# Design review: a minibinder against a translation initiation factor

The target is a translation initiation factor from the Bacteroidota/Chlorobiota group, or possibly one domain of it.

Target sequence: MPGLEDLSKLLGSDTKKQPTPEKKRGYDGQIMVIKVRTEKRRGKPVTIAWGFQSKPAELAELLALCKRMLGSGGHVTDNALEFQGDHVQRVKELIRSQGYAVQK

Starting binder sequence: SLSEYQKENLEENIEGLKDYDEEISERLQEKYEKIKGFEPSESYYEFVDKVGDVAWEIWTSEDGEEEAKKYLEEAEELYKKILEEN

This is the structural model for those sequences.
Amino acid sequence: MPGLEDLSKLLGSDTKKQPTPEKKRGYDGQIMVIKVRTEKRRGKPVTIAWGFQSKPAELAELLALCKRMLGSGGHVTDNALEFQGDHVQRVKELIRSQGYAVQK
Amino acid sequence: SLSEYQKENLEENIEGLKDYDEEISERLQEKYEKIKGFEPSESYYEFVDKVGDVAWEIWTSEDGEEEAKKYLEEAEELYKKILEEN
Repeated sequence: MPGLEDLSKLLGSDTKKQPTPEKKRGYDGQIMVIKVRTEKRRGKPVTIAWGFQSKPAELAELLALCKRMLGSGGHVTDNALEFQGDHVQRVKELIRSQGYAVQK
Repeated sequence: SLSEYQKENLEENIEGLKDYDEEISERLQEKYEKIKGFEPSESYYEFVDKVGDVAWEIWTSEDGEEEAKKYLEEAEELYKKILEEN
């Protein structure tokens, strides 16, 4: 597969993320670990990442990235990201790749 | 083309729309089948995003029907743009 550098690999750990080099995204001077869980709404799974203390623009950027990589809908509610579908592990990986500390 | 993970989620979103409106689901499935093998472009990713937004409004909002219709119209316009690009 010569196309291993496809968009799904853009989140590789070797890639230098020029826009946000800080490791403490989502936290303002305190050590907080982002948590990810699933729940059912109207019979369909929803994945929730919560515990952010980020500025609204930072959350919007993270939401857009995750929606694209998951291929699913989503929304920001307060300081949580909510996604249609059951994506706990993939969401943890995506959020971790953006420099956040994530449970597990 | 889209990754297998993205395809599976998109297909699940379209199939799930049958619970809301079978005609909407069938229209989106028909369009998806025509572009399924295309190389992803920005318009293609936007199409995927808008289909996800339709599903989001329907499953998480009691009165998301109007917003879902708006996103559906946007998705259909993106489909036309994808066809023009290929």

All structures and binding effects reported here are computed predictions, not measurements.

## 1. N9→R

Taken on its own, N9→R is predicted to disfavor binding. In the starting design, N9 on the binder's first helix hydrogen-bonds to the backbone of target L70 and lies against G71. The mutant yields no reliable model of the complex, so arginine's contacts are unknown. A long, charged side chain may be a poor fit this close to the target's backbone. The starting sequence remains the working design.

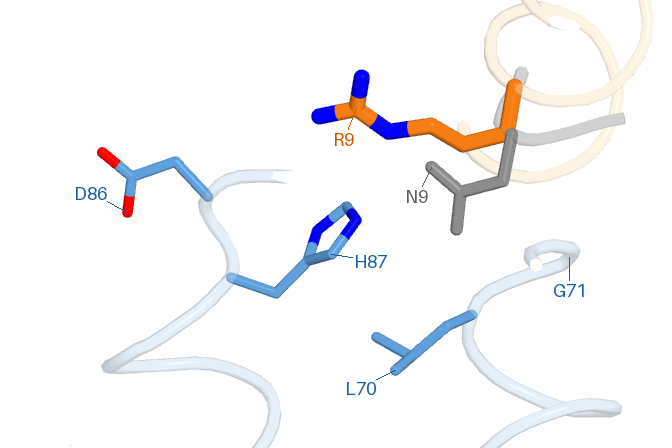
N9→R near target L70, G71, D86 and H87, with the old side chain in gray, the new one in orange and the target's residues in blue. Throughout, dashed lines are the polar contacts of just the one model drawn; a bond that most other predictions lack is treated as absent in the text.

## 2. N9→T

Under N9→T, predicted binding to the target is better. Threonine keeps the hydrogen bond to the backbone of target L70 and extends its close contacts from G71 to L70 and S72. Its short, branched side chain offers both a hydroxyl and a methyl group, which probably suits this turn in the target's chain. Elsewhere, binder D49 gains a salt bridge with target R68, while binder N13 loses its hydrogen bond to target Q84. This mutant becomes the working design.

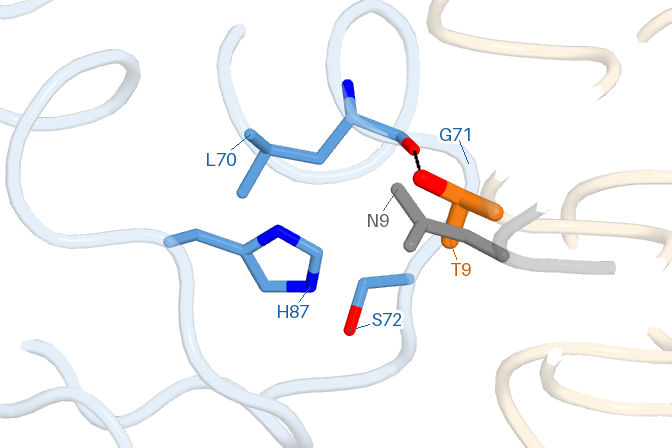
N9→T with target L70, G71, S72 and H87.

## 3. S61→K

The S61→K mutant is expected to bind about as well as the working design. S61, in a binder loop, hydrogen-bonds through its backbone to target R42, which the lysine only grazes. Binder I58 also loses its backbone bond to R42, and binder T60 its contact with target R41. These losses carry no apparent cost, suggesting that this edge of the interface is forgiving. The swap is not kept.

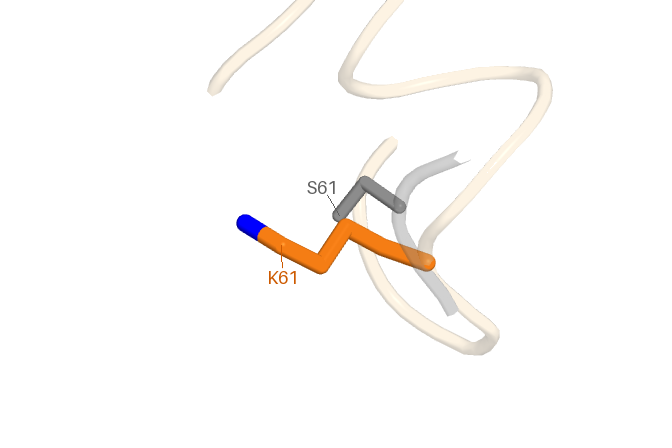
S61→K, with no target residue near enough to be drawn.

## 4. W59→Y

Assuming the binder acquires W59→Y, the complex is predicted to be more stable. Tryptophan at this position on the third helix rests against target K44 and Q84. Tyrosine preserves those contacts and adds a backbone hydrogen bond to target R42. Binder Y20 also comes to lie against K44 and bond to the R42 backbone, although T60 leaves target R41. The smaller ring may let the two helices settle more closely against this part of the target. Y59 joins the working design.

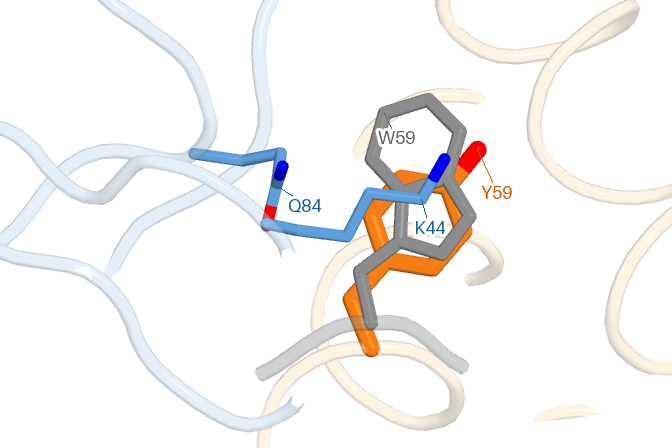
W59→Y beside target K44 and Q84.

## 5. D53→K

For D53→K, the computed call is much worse. D53, on the binder's third helix, forms a salt bridge with target K67. With lysine there, no dependable binding arrangement emerges. The likely cause is that a positive charge now faces another positive charge, turning attraction into repulsion. The working design keeps D53.

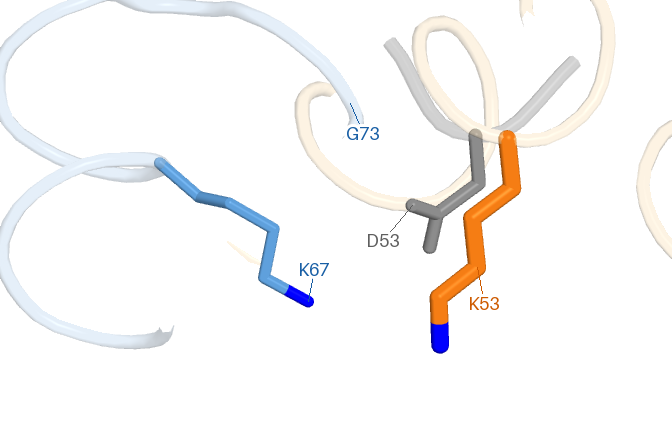
D53→K near target K67 and G73.

## 6. V48→A

Compared with the working design, V48→A is predicted to reduce affinity sharply. Valine on the binder's third helix sits against target G71, which alanine hardly reaches. Binder D49 also loses its salt bridge with target R68, while binder Y20 gains contact with target R42. Glycine has no side chain to fill a gap, so valine's bulk may be needed here, though it could also be supporting the binder's own fold. V48 stays.

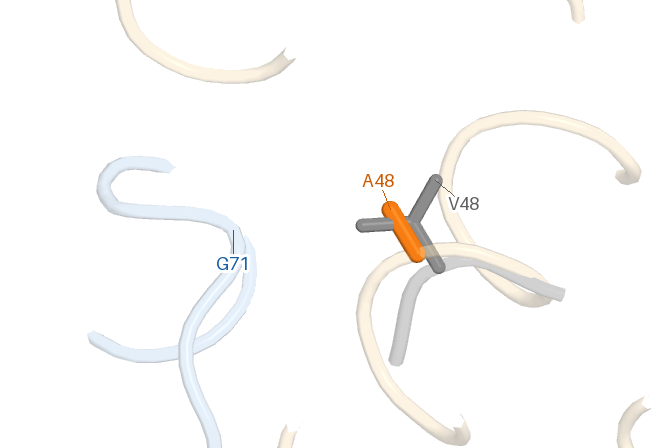
V48→A opposite target G71.

## 7. Q6→D

Considered alone, Q6→D appears in the predictions to disfavor binding strongly. Q6, on the binder's first helix, hydrogen-bonds to the backbone of target R68. The mutant cannot be placed on the target with any certainty. Aspartate is shorter and lacks glutamine's amide hydrogen-bond donor, so it probably cannot reproduce that backbone bond, however attractive an acid near an arginine may look. The swap is dropped.

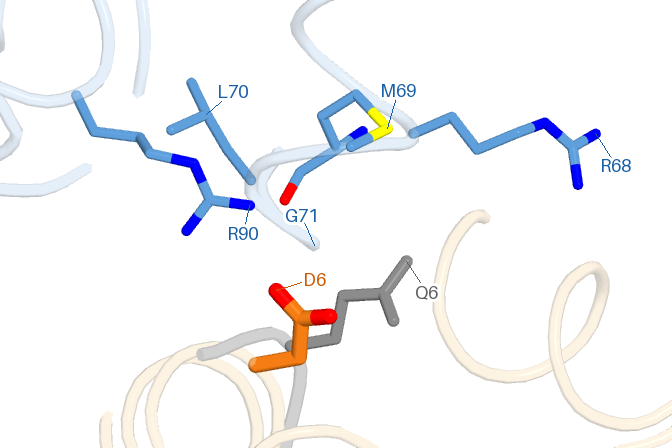
Q6→D with target R68, M69, L70, G71 and R90.

## 8. K18→E

Under K18→E, modelled binding is essentially unaffected. Neither lysine nor glutamate at this position on the binder's first helix makes lasting contact with the target. The neighboring D19 loses its salt bridge with target K44, which suggests that this pairing is dispensable. Added negative charge away from the contact surface brings no evident benefit here, and the working design keeps K18.

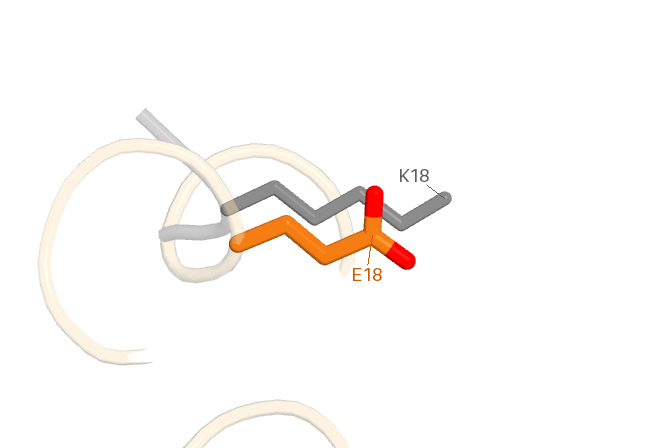
K18→E, with no target residue close enough to appear.

## 9. A55→T

The A55→T mutant is predicted to bind the target better. Alanine on the binder's third helix just brushes target Q84, and threonine makes similarly faint contact with target G73. Elsewhere, binder N13 gains a hydrogen bond to target S72, and binder V48 loses its close contact with target G71. Threonine's own contacts do not explain the gain, which may come from a small shift in how the helices sit. T55 is carried forward.

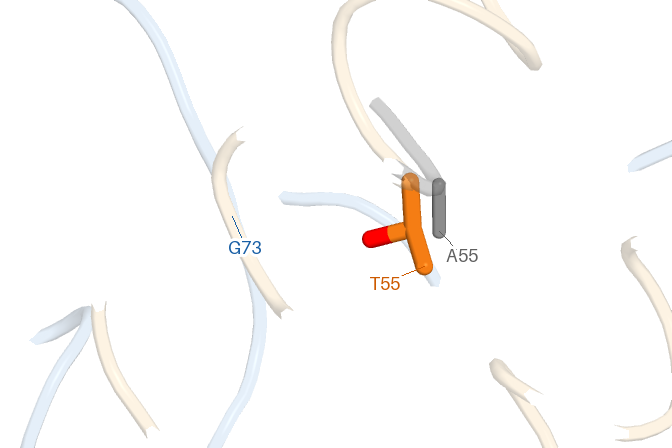
A55→T next to target G73.

## 10. W56→F

If the binder acquires W56→F, the complex is expected to be less stable. W56, on the third helix, covers a broad and largely strand-built patch of the target: V46, G73, G74, H75, E82, F83 and Q84. Phenylalanine reaches all of these except F83.

Other contacts rearrange as well. Binder Q6 and V48 close in on target G71, and binder D49 switches from target R68 to K67, while the binder's N13 bond to S72 and D19 bridge to K44 disappear. The smaller ring probably fills the patch less fully than tryptophan does. W56 is retained.

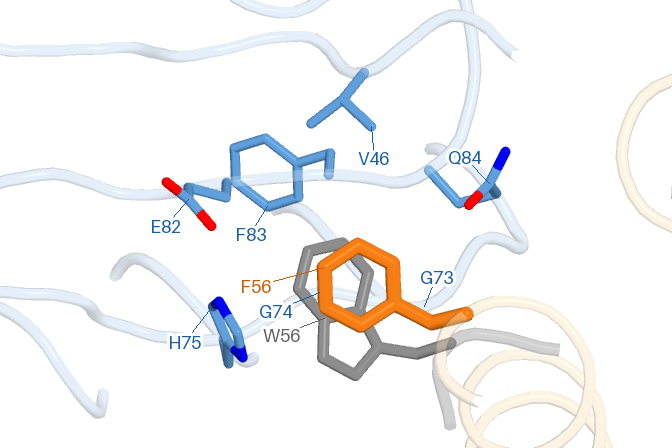
W56→F against target V46, G73, G74, H75, E82, F83 and Q84.

## 11. N13→D + D53→N

For N13→D + D53→N, the predicted verdict is better. On the binder's first helix, N13 gives up its hydrogen bond to target S72, and the aspartate only skims G71, S72 and Q84. On the third helix, N53 replaces the salt bridge to target K67 with a hydrogen bond. Binder D49 moves from target R68 to K67, and binder D19 loses its bridge to target K44.

K67 thus keeps an acidic partner and has a neutral polar one beside it. Position 53 apparently need not be negative, so the earlier lysine more likely suffered from its positive charge or length. The contacts do not clearly account for the gain, and neither swap can be credited separately. Both enter the working design.

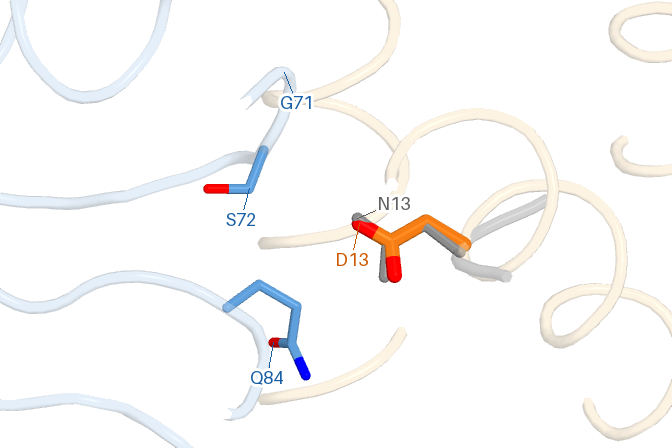
N13→D with target G71, S72 and Q84.

## 12. Y59→Q

Relative to the working design, Y59→Q is predicted to lower affinity substantially. Binder Y59 lies against target K44 and Q84 and makes a backbone hydrogen bond to R42. Glutamine stays against Q84 and hydrogen-bonds to it, but loses K44 and R42. The return of the bridge between binder D19 and target K44 does not compensate. Tryptophan and tyrosine both offer a flat ring to the lysine's hydrocarbon stem, and that surface seems to matter more than a new polar bond. Y59 stays.

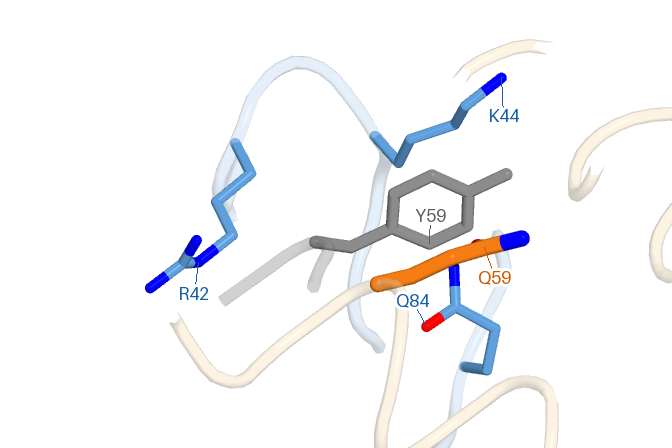
Y59→Q among target R42, K44 and Q84.

## 13. G52→Q

By itself, G52→Q is computed to disfavor binding strongly. Glycine on the binder's third helix makes only light contact with target S72 and G73. Glutamine presses against target K67, G71, S72 and G73 and hydrogen-bonds to the K67 backbone. Binder D19 and Y20 gain contacts with target K44 and R42, respectively, but binder E42 loses its salt bridge with target R68, and Y59 its backbone bond to R42.

The added bulk probably wedges the helix out of its preferred position, so the new contacts come at the expense of the overall fit. The working design keeps glycine.

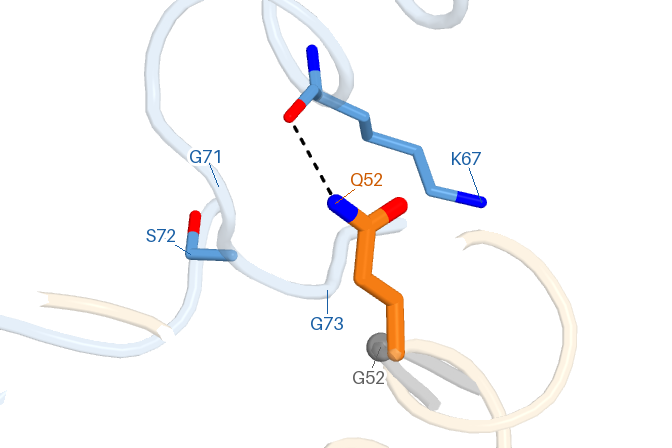
G52→Q facing target K67, G71, S72 and G73.

## 14. Y45→T

With Y45→T, predicted binding is far worse. Y45, on the binder's third helix, lies against target R68, where an aromatic ring can cover the arginine's long stem and flat charged group. The threonine mutant has no trustworthy modelled position on the target. Its side chain is presumably too short to provide that cover, even though it also carries a hydroxyl. The swap is not adopted.

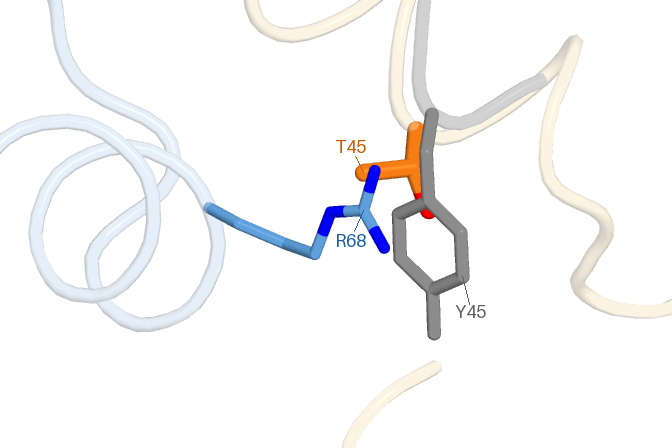
Y45→T near target R68, with the mutant overlaid on the earlier design's pose.

## 15. Y5→A

The Y5→A mutant is expected to bind much less well. Y5, on the binder's first helix, nestles against target L70, H87 and R90 and hydrogen-bonds to H87. Alanine retains only marginal contact with L70 and R90. Losing both the ring's nonpolar surface and the hydrogen bond plausibly removes an anchor at this end of the helix. Y5 remains.

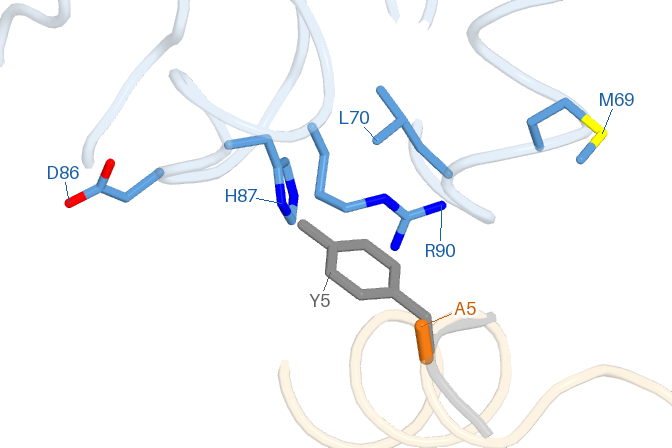
Y5→A with target M69, L70, D86, H87 and R90.

## 16. Y20→R

Should the binder acquire Y20→R, the modelled complex is less stable. Y20, on the first helix, rests against target K44. Arginine keeps that contact and adds a hydrogen bond to the backbone of target R42, but also brings its positive charge close to that of R42. Repulsion in this basic region probably outweighs the new bond. The working design keeps Y20.

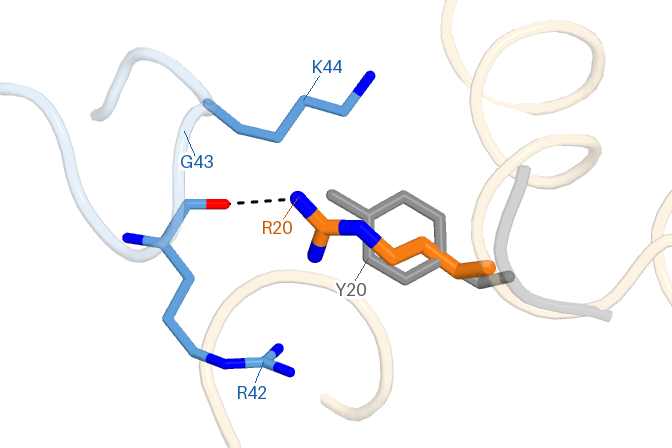
Y20→R beside target R42, G43 and K44.

## 17. W56→F + I82→L

For W56→F + I82→L, the computed call is far worse. Binder F56 this time reaches the same target residues as tryptophan, including F83. Binder position 82, on the fourth helix, has no persistent target contact as either isoleucine or leucine.

The pattern of contacts therefore does not explain the drop. The smaller ring may again cover the patch less well, and leucine may disturb the binder's fold. Because W56→F was tested alone only on an earlier working design, their shares cannot be separated. Neither swap is kept.

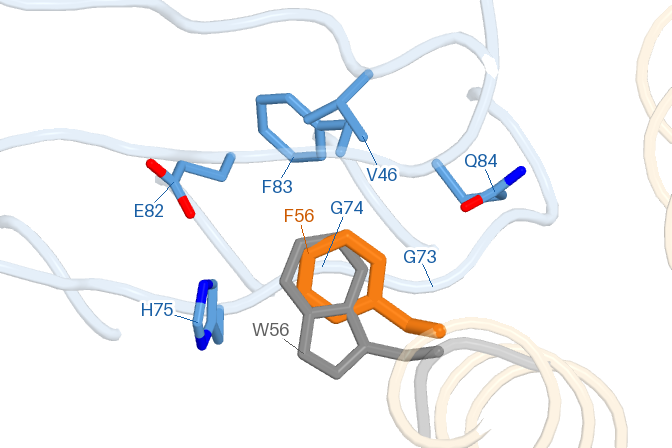
W56→F with target V46, G73, G74, H75, E82, F83 and Q84.

## The resulting design

The best design overall carries N9→T + N13→D + D53→N + A55→T + W59→Y. It is predicted to bind far better than the starting design, and its interface is modelled with confidence.

Final binder sequence: SLSEYQKETLEEDIEGLKDYDEEISERLQEKYEKIKGFEPSESYYEFVDKVGNVTWEIYTSEDGEEEAKKYLEEAEELYKKILEEN

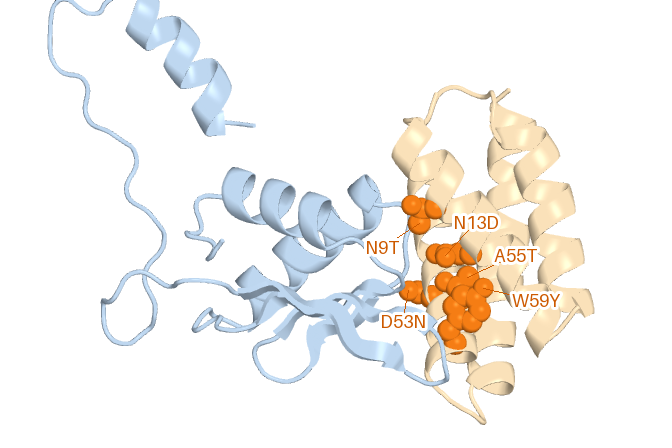
The whole final complex, with the target in pale blue, the binder in pale orange and the side chains that differ from the start as orange spheres.

## What this target wants from a binder

The predictions favor aromatic side chains along the binder's first and third helices. Y5 meets target L70, H87 and R90, Y45 covers R68, and W56 spreads over the patch around G73, G74 and F83. At target K44, tyrosine is preferred at both binder positions 20 and 59, in the latter case even over the larger tryptophan.

Along the target's R68 to G73 stretch, they favor side chains sized to fit against exposed backbone: Q6 and T9 for hydrogen bonds, valine at 48, and glycine at 52 to leave room. Threonine at 55 is preferred to alanine for reasons that remain unclear.

Target K67 and R68 are served by acidic or neutral polar partners, here binder D49 and N53 for K67 and E42 for R68. N53 and D13 are supported only as a pair, and E42 and D49 were never swapped.

The predictions argue against positive side chains at binder positions 9, 20 and 53, aspartate at 6, added bulk at 52, and trimming 5, 45, 48 or 56. They also disfavor trading the ring at 59 for glutamine. A new hydrogen bond is no guarantee of better predicted binding if it comes with crowding, a like charge or the loss of an aromatic contact.